The target is a PqqD family protein from Nocardiopsaceae.

Target sequence: MVKLKSTVKISANEEGALLLDTKRGTYWHLNAVGIRLAEALDVERSVDELVLTVTTDFDVPPDVARRDVRKLLRDMKKARLVEGRIA

Starting nanobody, numbered sequentially along the chain rather than by an antibody scheme: QVQLVESGGGLVQAGGSLRLSCAASESTSRILALGWFRQAPGPEREFVATIVSFDGATYYRNSVKGRFTISRDNAKNTVYLQMNNMKPEDTAVYYCAAPPPGPYEFGAVDKYWGQGTQVTVSS

Here is the predicted structure of the unmutated complex.
Amino acid sequence: MVKLKSTVKISANEEGALLLDTKRGTYWHLNAVGIRLAEALDVERSVDELVLTVTTDFDVPPDVARRDVRKLLRDMKKARLVEGRIA
Amino acid sequence: QVQLVESGGGLVQAGGSLRLSCAASESTSRILALGWFRQAPGPEREFVATIVSFDGATYYRNSVKGRFTISRDNAKNTVYLQMNNMKPEDTAVYYCAAPPPGPYEFGAVDKYWGQGTQVTVSS
Repeated sequence: MVKLKSTVKISANEEGALLLDTKRGTYWHLNAVGIRLAEALDVERSVDELVLTVTTDFDVPPDVARRDVRKLLRDMKKARLVEGRIA
Repeated sequence: QVQLVESGGGLVQAGGSLRLSCAASESTSRILALGWFRQAPGPEREFVATIVSFDGATYYRNSVKGRFTISRDNAKNTVYLQMNNMKPEDTAVYYCAAPPPGPYEFGAVDKYWGQGTQVTVSS
């Protein structure tokens, strides 16, 4: 189960999207898939729930979605933007 | 690409007020976020406040909530930091910062920075 840290905020508009780490003062860019996943991570989610989100909202095969979800979560954890365990 | 110029720094007594300005060379309505950061003697700039340019949402470091207010005037391409009830620990060089434009893969954003303006709070 994984969740955004409470100090991480989302900003998005027609020009793009950011995560703002208000504790460290860092900005992180996201693409469309990343933003949808970050929005879902306002509560604890499993990898399976996130994969379902991606396959539901985007035309992506489930195996590609799982790989991309796991990669994004590992990158976000390395960046200290999320808490919990990536299963 | 964007140039940021801070102004309004100076010396203020504890409990006093000061307003900083950050003039942007590009439209502030198109910049995703404009933020204020500060650096006291030491290695890192710490986050103070940010305003999301699209919807005007604001976020603050906990130690400045209720004392500092970030705002913007898109007609002037300027963001302000109103600092009230200032304390000696607010002494720092204050920097304005913005992310580069455009859609990206996930990754850390190198910010565009201004040159900084010194703020000194005497006791």

All structures and binding outcomes described here are computational estimates, and none has been measured.

The first step is Ala108→Glu, in the nanobody's CDR3, and the variant is predicted to bind more tightly than the starting design. The starting design cannot be placed reliably on the target, so there are no alanine contacts to compare. With glutamate the complex settles, and the new side chain lies against target Thr26 and Trp28. Its methylene groups can cover those residues while the carboxylate stays in water, which may be why it suits the site. The substitution is carried forward.

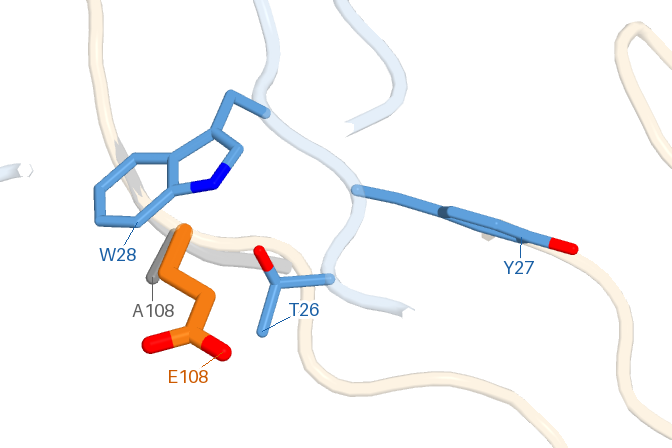
Ala108→Glu beside target Thr26, Tyr27 and Trp28, with the old side chain in gray, the new one in orange and the target's residues in blue. Here and below, any dashes link polar atoms that lie close in one sampled model; the description keeps to bonds found in a majority of the models.

Gly35→Tyr, in CDR1, is predicted to bind much more weakly than the best design so far. The glycine only grazes target Tyr27, and with tyrosine in its place the complex has no dependable arrangement. A likely reading is that the absence of a side chain leaves room for the target's ring, and a second ring crowds it out. Glycine stays.

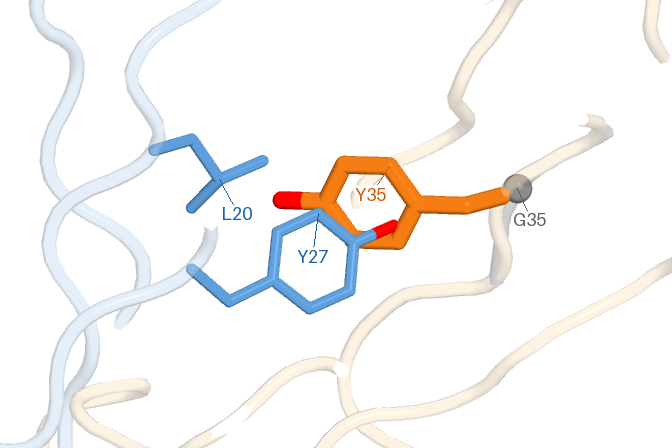
Gly35→Tyr, laid onto the earlier design's pose, with target Leu20 and Tyr27.

With Val109→Ile in CDR3, predicted binding is weaker. The valine pairs its backbone with that of target Tyr27 and packs against target Tyr27, Trp28 and His29. Isoleucine keeps all of this and also reaches target Leu18. Elsewhere, however, the backbone of binder Arg30 loses its hydrogen bond to target Asn13, and binder Tyr104 trades its backbone pairing with target Asn31 for a bond to target His29. The extra methyl group may shift a snug fit enough to cost more than it adds, and valine is retained.

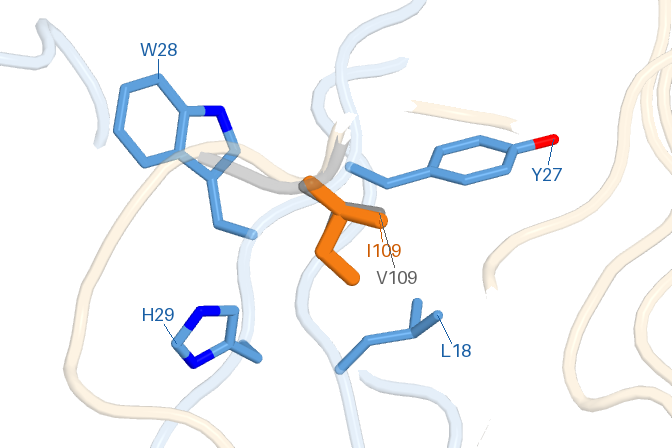
Val109→Ile with target Leu18, Tyr27, Trp28 and His29.

The next step, Leu34→Met in CDR1, gives a design predicted to bind more tightly. Both leucine and methionine make only slight contact with target Tyr27, and the one change elsewhere is the loss of a hydrogen bond from binder Ser53 to target Asn13. The contacts do not explain the gain. This position usually points into a nanobody's core, so the flexible methionine may act through the seating of the loops. Met34 joins Glu108 in the best design so far.

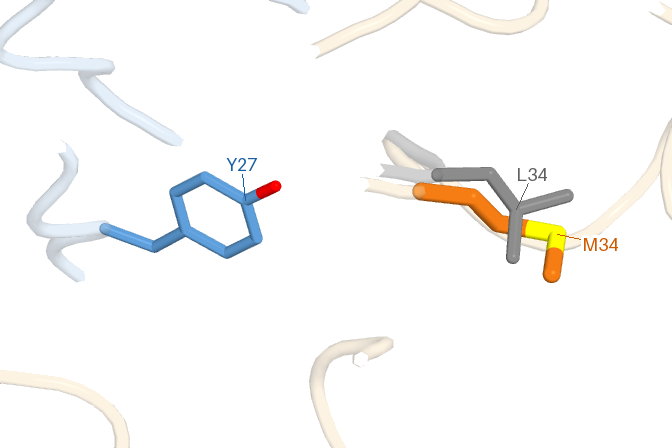
Leu34→Met near target Tyr27.

Gly102→Ser, in CDR3, leads to weaker predicted binding. The glycine just brushes target His29, whereas serine forms a hydrogen bond with it. An added bond need not be a net gain, since both partners must give up water to make it. Glycine also permits backbone angles that other residues resist, which could matter in this proline-rich stretch of the loop. The serine is not kept.

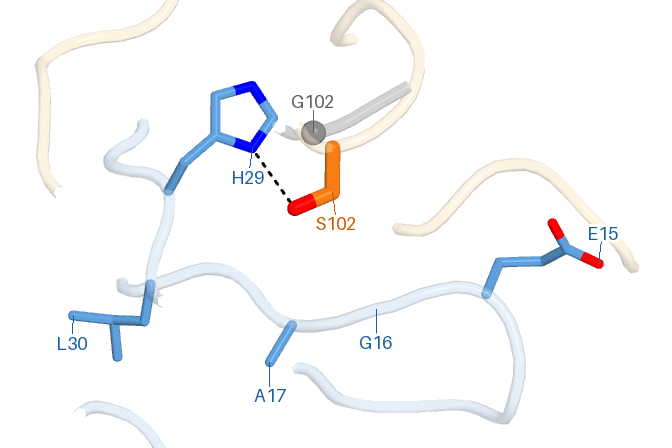
Gly102→Ser with target Glu15, Gly16, Ala17, His29 and Leu30.

After Tyr59→Arg in CDR2, the nanobody is predicted to bind far more weakly. The tyrosine rests against target Lys9 and Thr22, while the arginine variant finds no reliable position on the target. An aromatic ring offers a flat surface for the hydrocarbon part of a lysine. Arginine removes that ring and would bring a positive charge near Lys9, and either change could be responsible. Tyr59 remains.

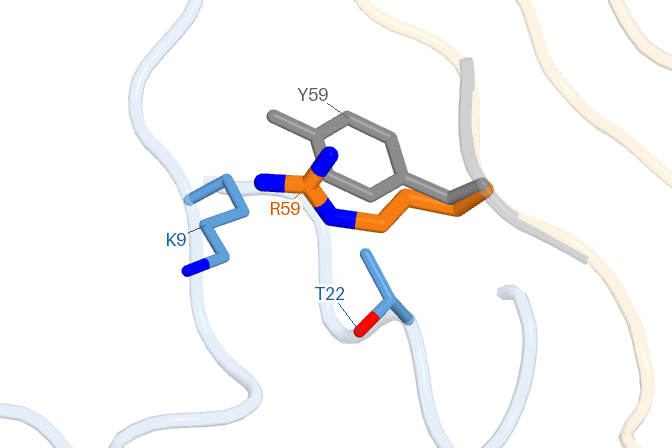
Tyr59→Arg, laid onto the earlier design's pose, with target Lys9 and Thr22.

Glu108→Ile, in CDR3, is predicted to bind much more weakly. Where glutamate packs against target Thr26 and Trp28, isoleucine leaves the whole placement of the nanobody uncertain, as alanine does in the starting design. Hydrophobic bulk beside the tryptophan is apparently not enough. The site may need glutamate's unbranched reach or its charge, although no salt bridge appears that would point to the charge. Glutamate is kept.

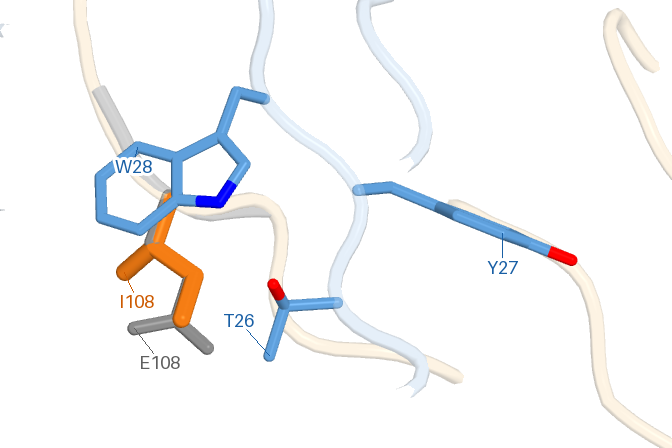
Glu108→Ile with target Thr26, Tyr27 and Trp28.

For Pro99→Ala, near the start of CDR3, the prediction is much tighter binding. Proline packs against target Leu18 and Tyr27, and alanine keeps only the Tyr27 contact, but the surrounding interface rearranges. Binder Phe37, in the framework, now meets target Tyr27, and binder Phe47 and Thr50 meet target Leu20. Meanwhile binder Leu32 gives up its backbone hydrogen bond to target Ser11 and its packing on target Ala12 and Gly16.

Removing the rigid proline ring seems to let the target settle against the nanobody's framework face, at the expense of CDR1. A residue with fewer contacts of its own can thus allow a better overall fit. The best design so far now carries Leu34→Met + Pro99→Ala + Ala108→Glu.

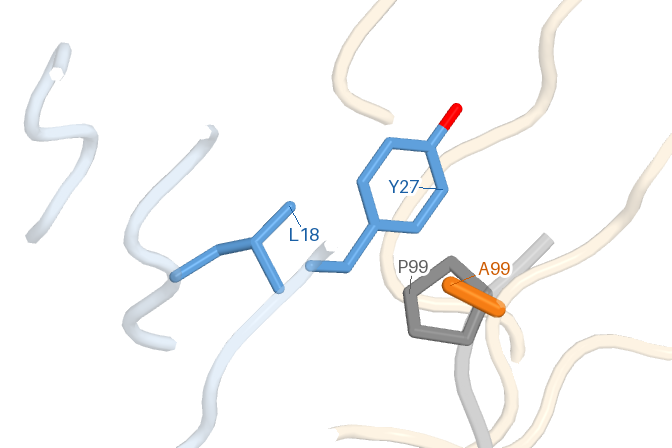
Pro99→Ala with target Leu18 and Tyr27.

Phe54→Leu, in CDR2, weakens predicted binding. Phenylalanine spreads across target Ser11, Ala12, Asn13, Gly16, Ala17 and Leu18, and its backbone hydrogen-bonds to Asn13. Leucine retains only the packing on Asn13 and Gly16. Binder Ala33 gains a contact with target Tyr27, but binder Phe47 loses target Leu20 and binder Phe106 loses target Ala79. A broad ring probably covers this patch of mostly small residues better than a branched chain can, and phenylalanine stays.

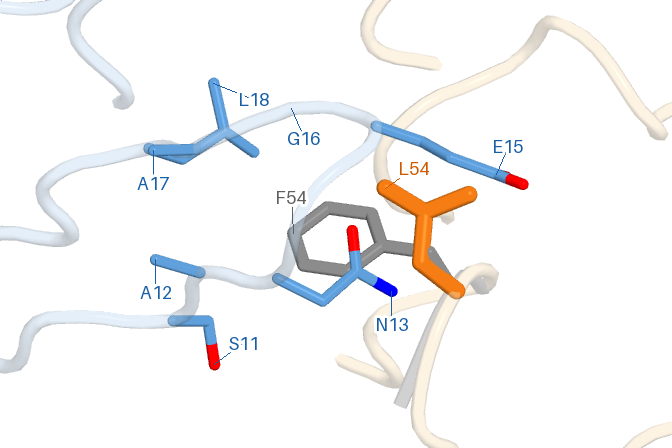
Phe54→Leu with target Ser11, Ala12, Asn13, Glu15, Gly16, Ala17 and Leu18.

Tyr59→Phe leaves predicted binding essentially unchanged. In the best design so far, this CDR2 tyrosine packs against target Lys9 and Leu20 and hydrogen-bonds to target Ser11. Phenylalanine lacks the hydroxyl and loses that bond, but packs against all of the same residues. Binder Phe54 also loses its bond to target Asn13 and its contact with target Leu18. Taken with the arginine result, this suggests that the ring matters more than the hydroxyl. With no gain, tyrosine is retained.

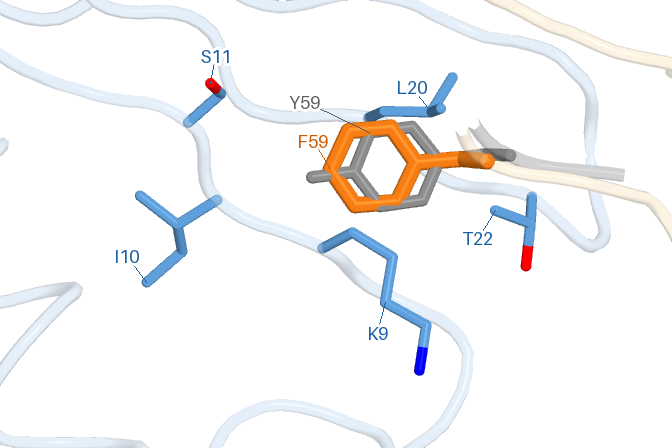
Tyr59→Phe with target Lys9, Ile10, Ser11, Leu20 and Thr22.

The variant with Lys111→Asp, late in CDR3, is predicted to bind far more weakly. Lysine lies along target Tyr27 and hydrogen-bonds to the backbone of target Gly25. Aspartate still touches Tyr27 but loses the bond, as expected of a short side chain that cannot donate to a backbone carbonyl. The losses extend to CDR2, where binder Thr50 comes off target Tyr27 and binder Phe54 loses both its bond to target Asn13 and its packing on target Gly16. Lysine appears to anchor this edge of the interface and is kept, though length, charge and hydrogen bonding all change together here.

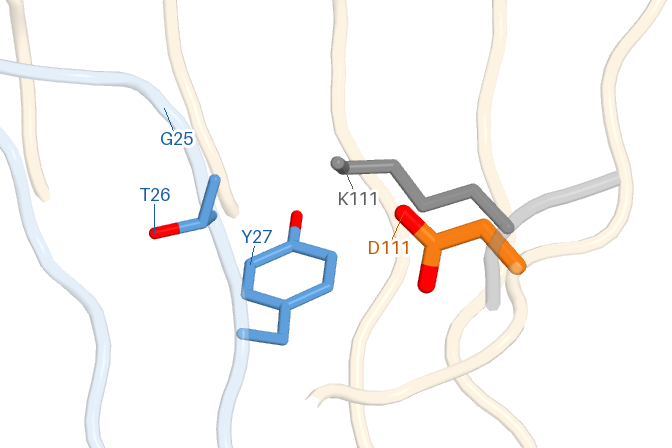
Lys111→Asp with target Gly25, Thr26 and Tyr27.

Weaker binding is predicted for Phe106→Leu in CDR3. The phenylalanine occupies a largely hydrophobic pocket formed by target Trp28, Leu30 and Leu81 together with the helical residues Leu72, Asp75, Met76 and Ala79. Leucine enters the same pocket but no longer reaches Ala79 or Leu81, and new packing between binder Tyr104 and target Asn31 does not make up the difference. The pocket seems to need the full size of the ring, so Phe106 remains.

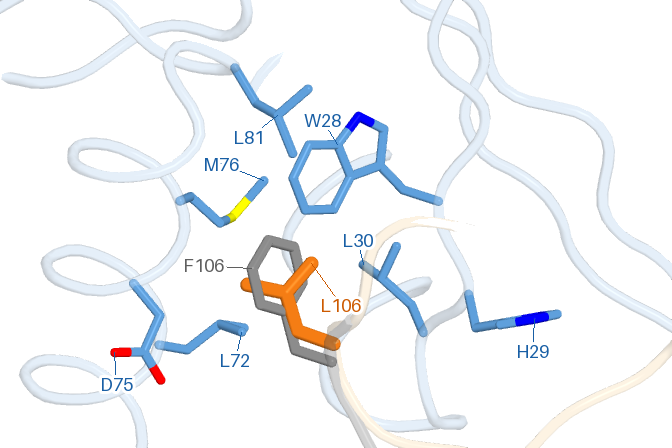
Phe106→Leu with target Trp28, His29, Leu30, Leu72, Asp75, Met76 and Leu81.

Gly102→Leu is predicted to bind more weakly. Leucine turns the glycine's faint contact with target His29 into real packing. Binder Ala33 also gains target Tyr27, the backbone of binder Tyr104 bonds to target His29, and binder Glu105 pairs its backbone with target Asn31. These added contacts do not account for the result. Since a small polar residue and a larger nonpolar one both do worse, the loop probably depends on glycine's backbone freedom, and glycine is retained.

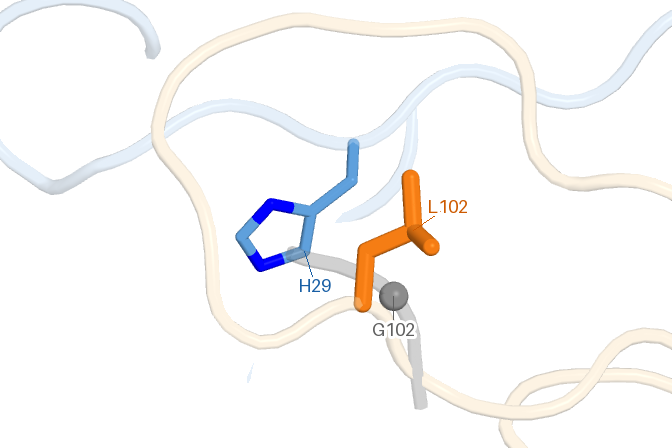
Gly102→Leu beside target His29.

With Tyr104→Val in CDR3, the nanobody is predicted to bind about as tightly as the best design so far. The tyrosine's contribution is a backbone-to-backbone hydrogen bond with target Asn31. Valine loses it and only skims target Leu30 and Asn31, but neighbouring binder Glu105 picks up a hydrogen bond to Asn31. The ring looks dispensable, and one bond may stand in for the other. The substitution is not carried forward.

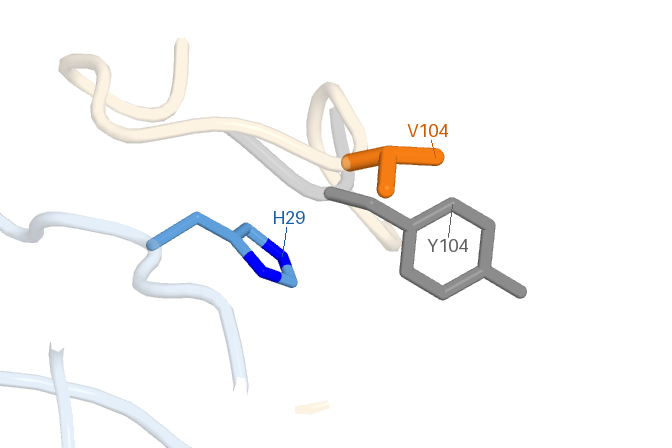
Tyr104→Val near target His29.

Asp55→Leu, in CDR2, is predicted to bind more weakly. Aspartate hydrogen-bonds to target Ser11, whereas leucine makes no consistent contact with the target, and the adjacent binder Phe54 slips off target Leu18. The short polar side chain probably both engages the serine and helps position the neighbouring ring, while leucine offers nothing to a hydroxyl. Aspartate stays.

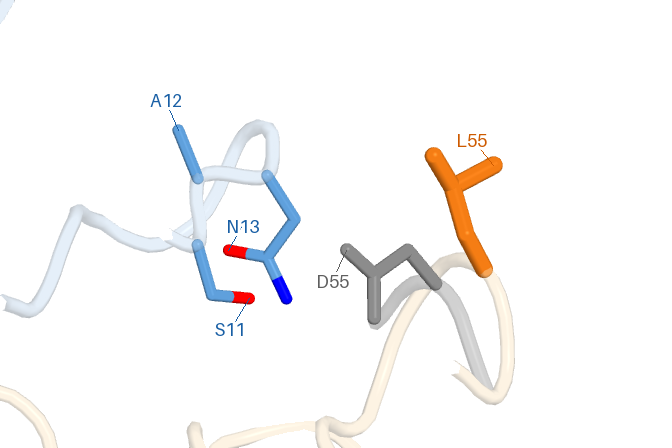
Asp55→Leu with target Ser11, Ala12 and Asn13.

Pro103→Asp, in CDR3, makes little difference to predicted binding. Proline and aspartate alike sit at the margin of target His29. The backbone of binder Tyr104 gains a bond to His29, and binder Glu105 gains backbone pairing with target Asn31, without any clear benefit. The position appears peripheral enough to accept very different side chains, and proline is kept.

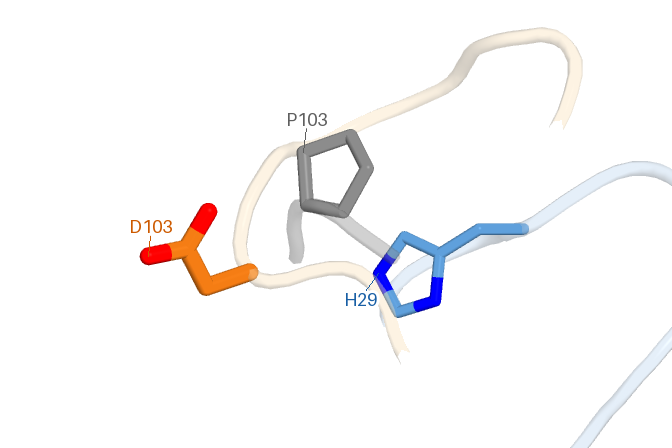
Pro103→Asp beside target His29.

The best design overall is Leu34→Met + Pro99→Ala + Ala108→Glu. It has a confidently modelled interface and is predicted to bind much more tightly than the starting nanobody.

Final sequence: QVQLVESGGGLVQAGGSLRLSCAASESTSRILAMGWFRQAPGPEREFVATIVSFDGATYYRNSVKGRFTISRDNAKNTVYLQMNNMKPEDTAVYYCAAAPPGPYEFGEVDKYWGQGTQVTVSS

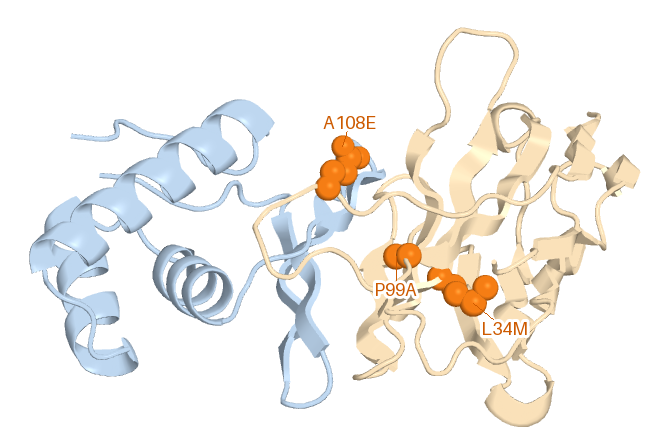
The whole final complex, with the target in pale blue, the binder in pale orange and the side chains that differ from the start as orange spheres.

The predictions favor a binder whose CDR3 runs along the target's strand at Tyr27 to His29, with binder Val109 and Gly107 supplying the backbone pairing. Around that pairing they favor a full aromatic ring at binder 106 for the pocket between target Trp28 and the helical residues, glutamate at binder 108 against target Thr26 and Trp28, and lysine at binder 111 reaching the backbone of target Gly25. Target Tyr27 and Leu20 are best met by binder Phe37, Phe47 and Thr50, with a small alanine at binder 99 and glycine at binder 35 apparently leaving room. Methionine is preferred to leucine at binder 34, for reasons the contacts do not reveal.

In CDR2, the predictions favor phenylalanine at binder 54 over the target's Ser11 to Leu18 hairpin, aspartate at binder 55 for target Ser11, and either tyrosine or phenylalanine at binder 59 beside target Lys9. Binder positions 103 and 104 tolerate the changes tried. The substitutions to avoid, all on the binder, are added bulk at 35 or 109, a side chain at 102, leucine in place of the rings at 54 and 106, aliphatic residues at 55 or 108, arginine at 59 and aspartate at 111.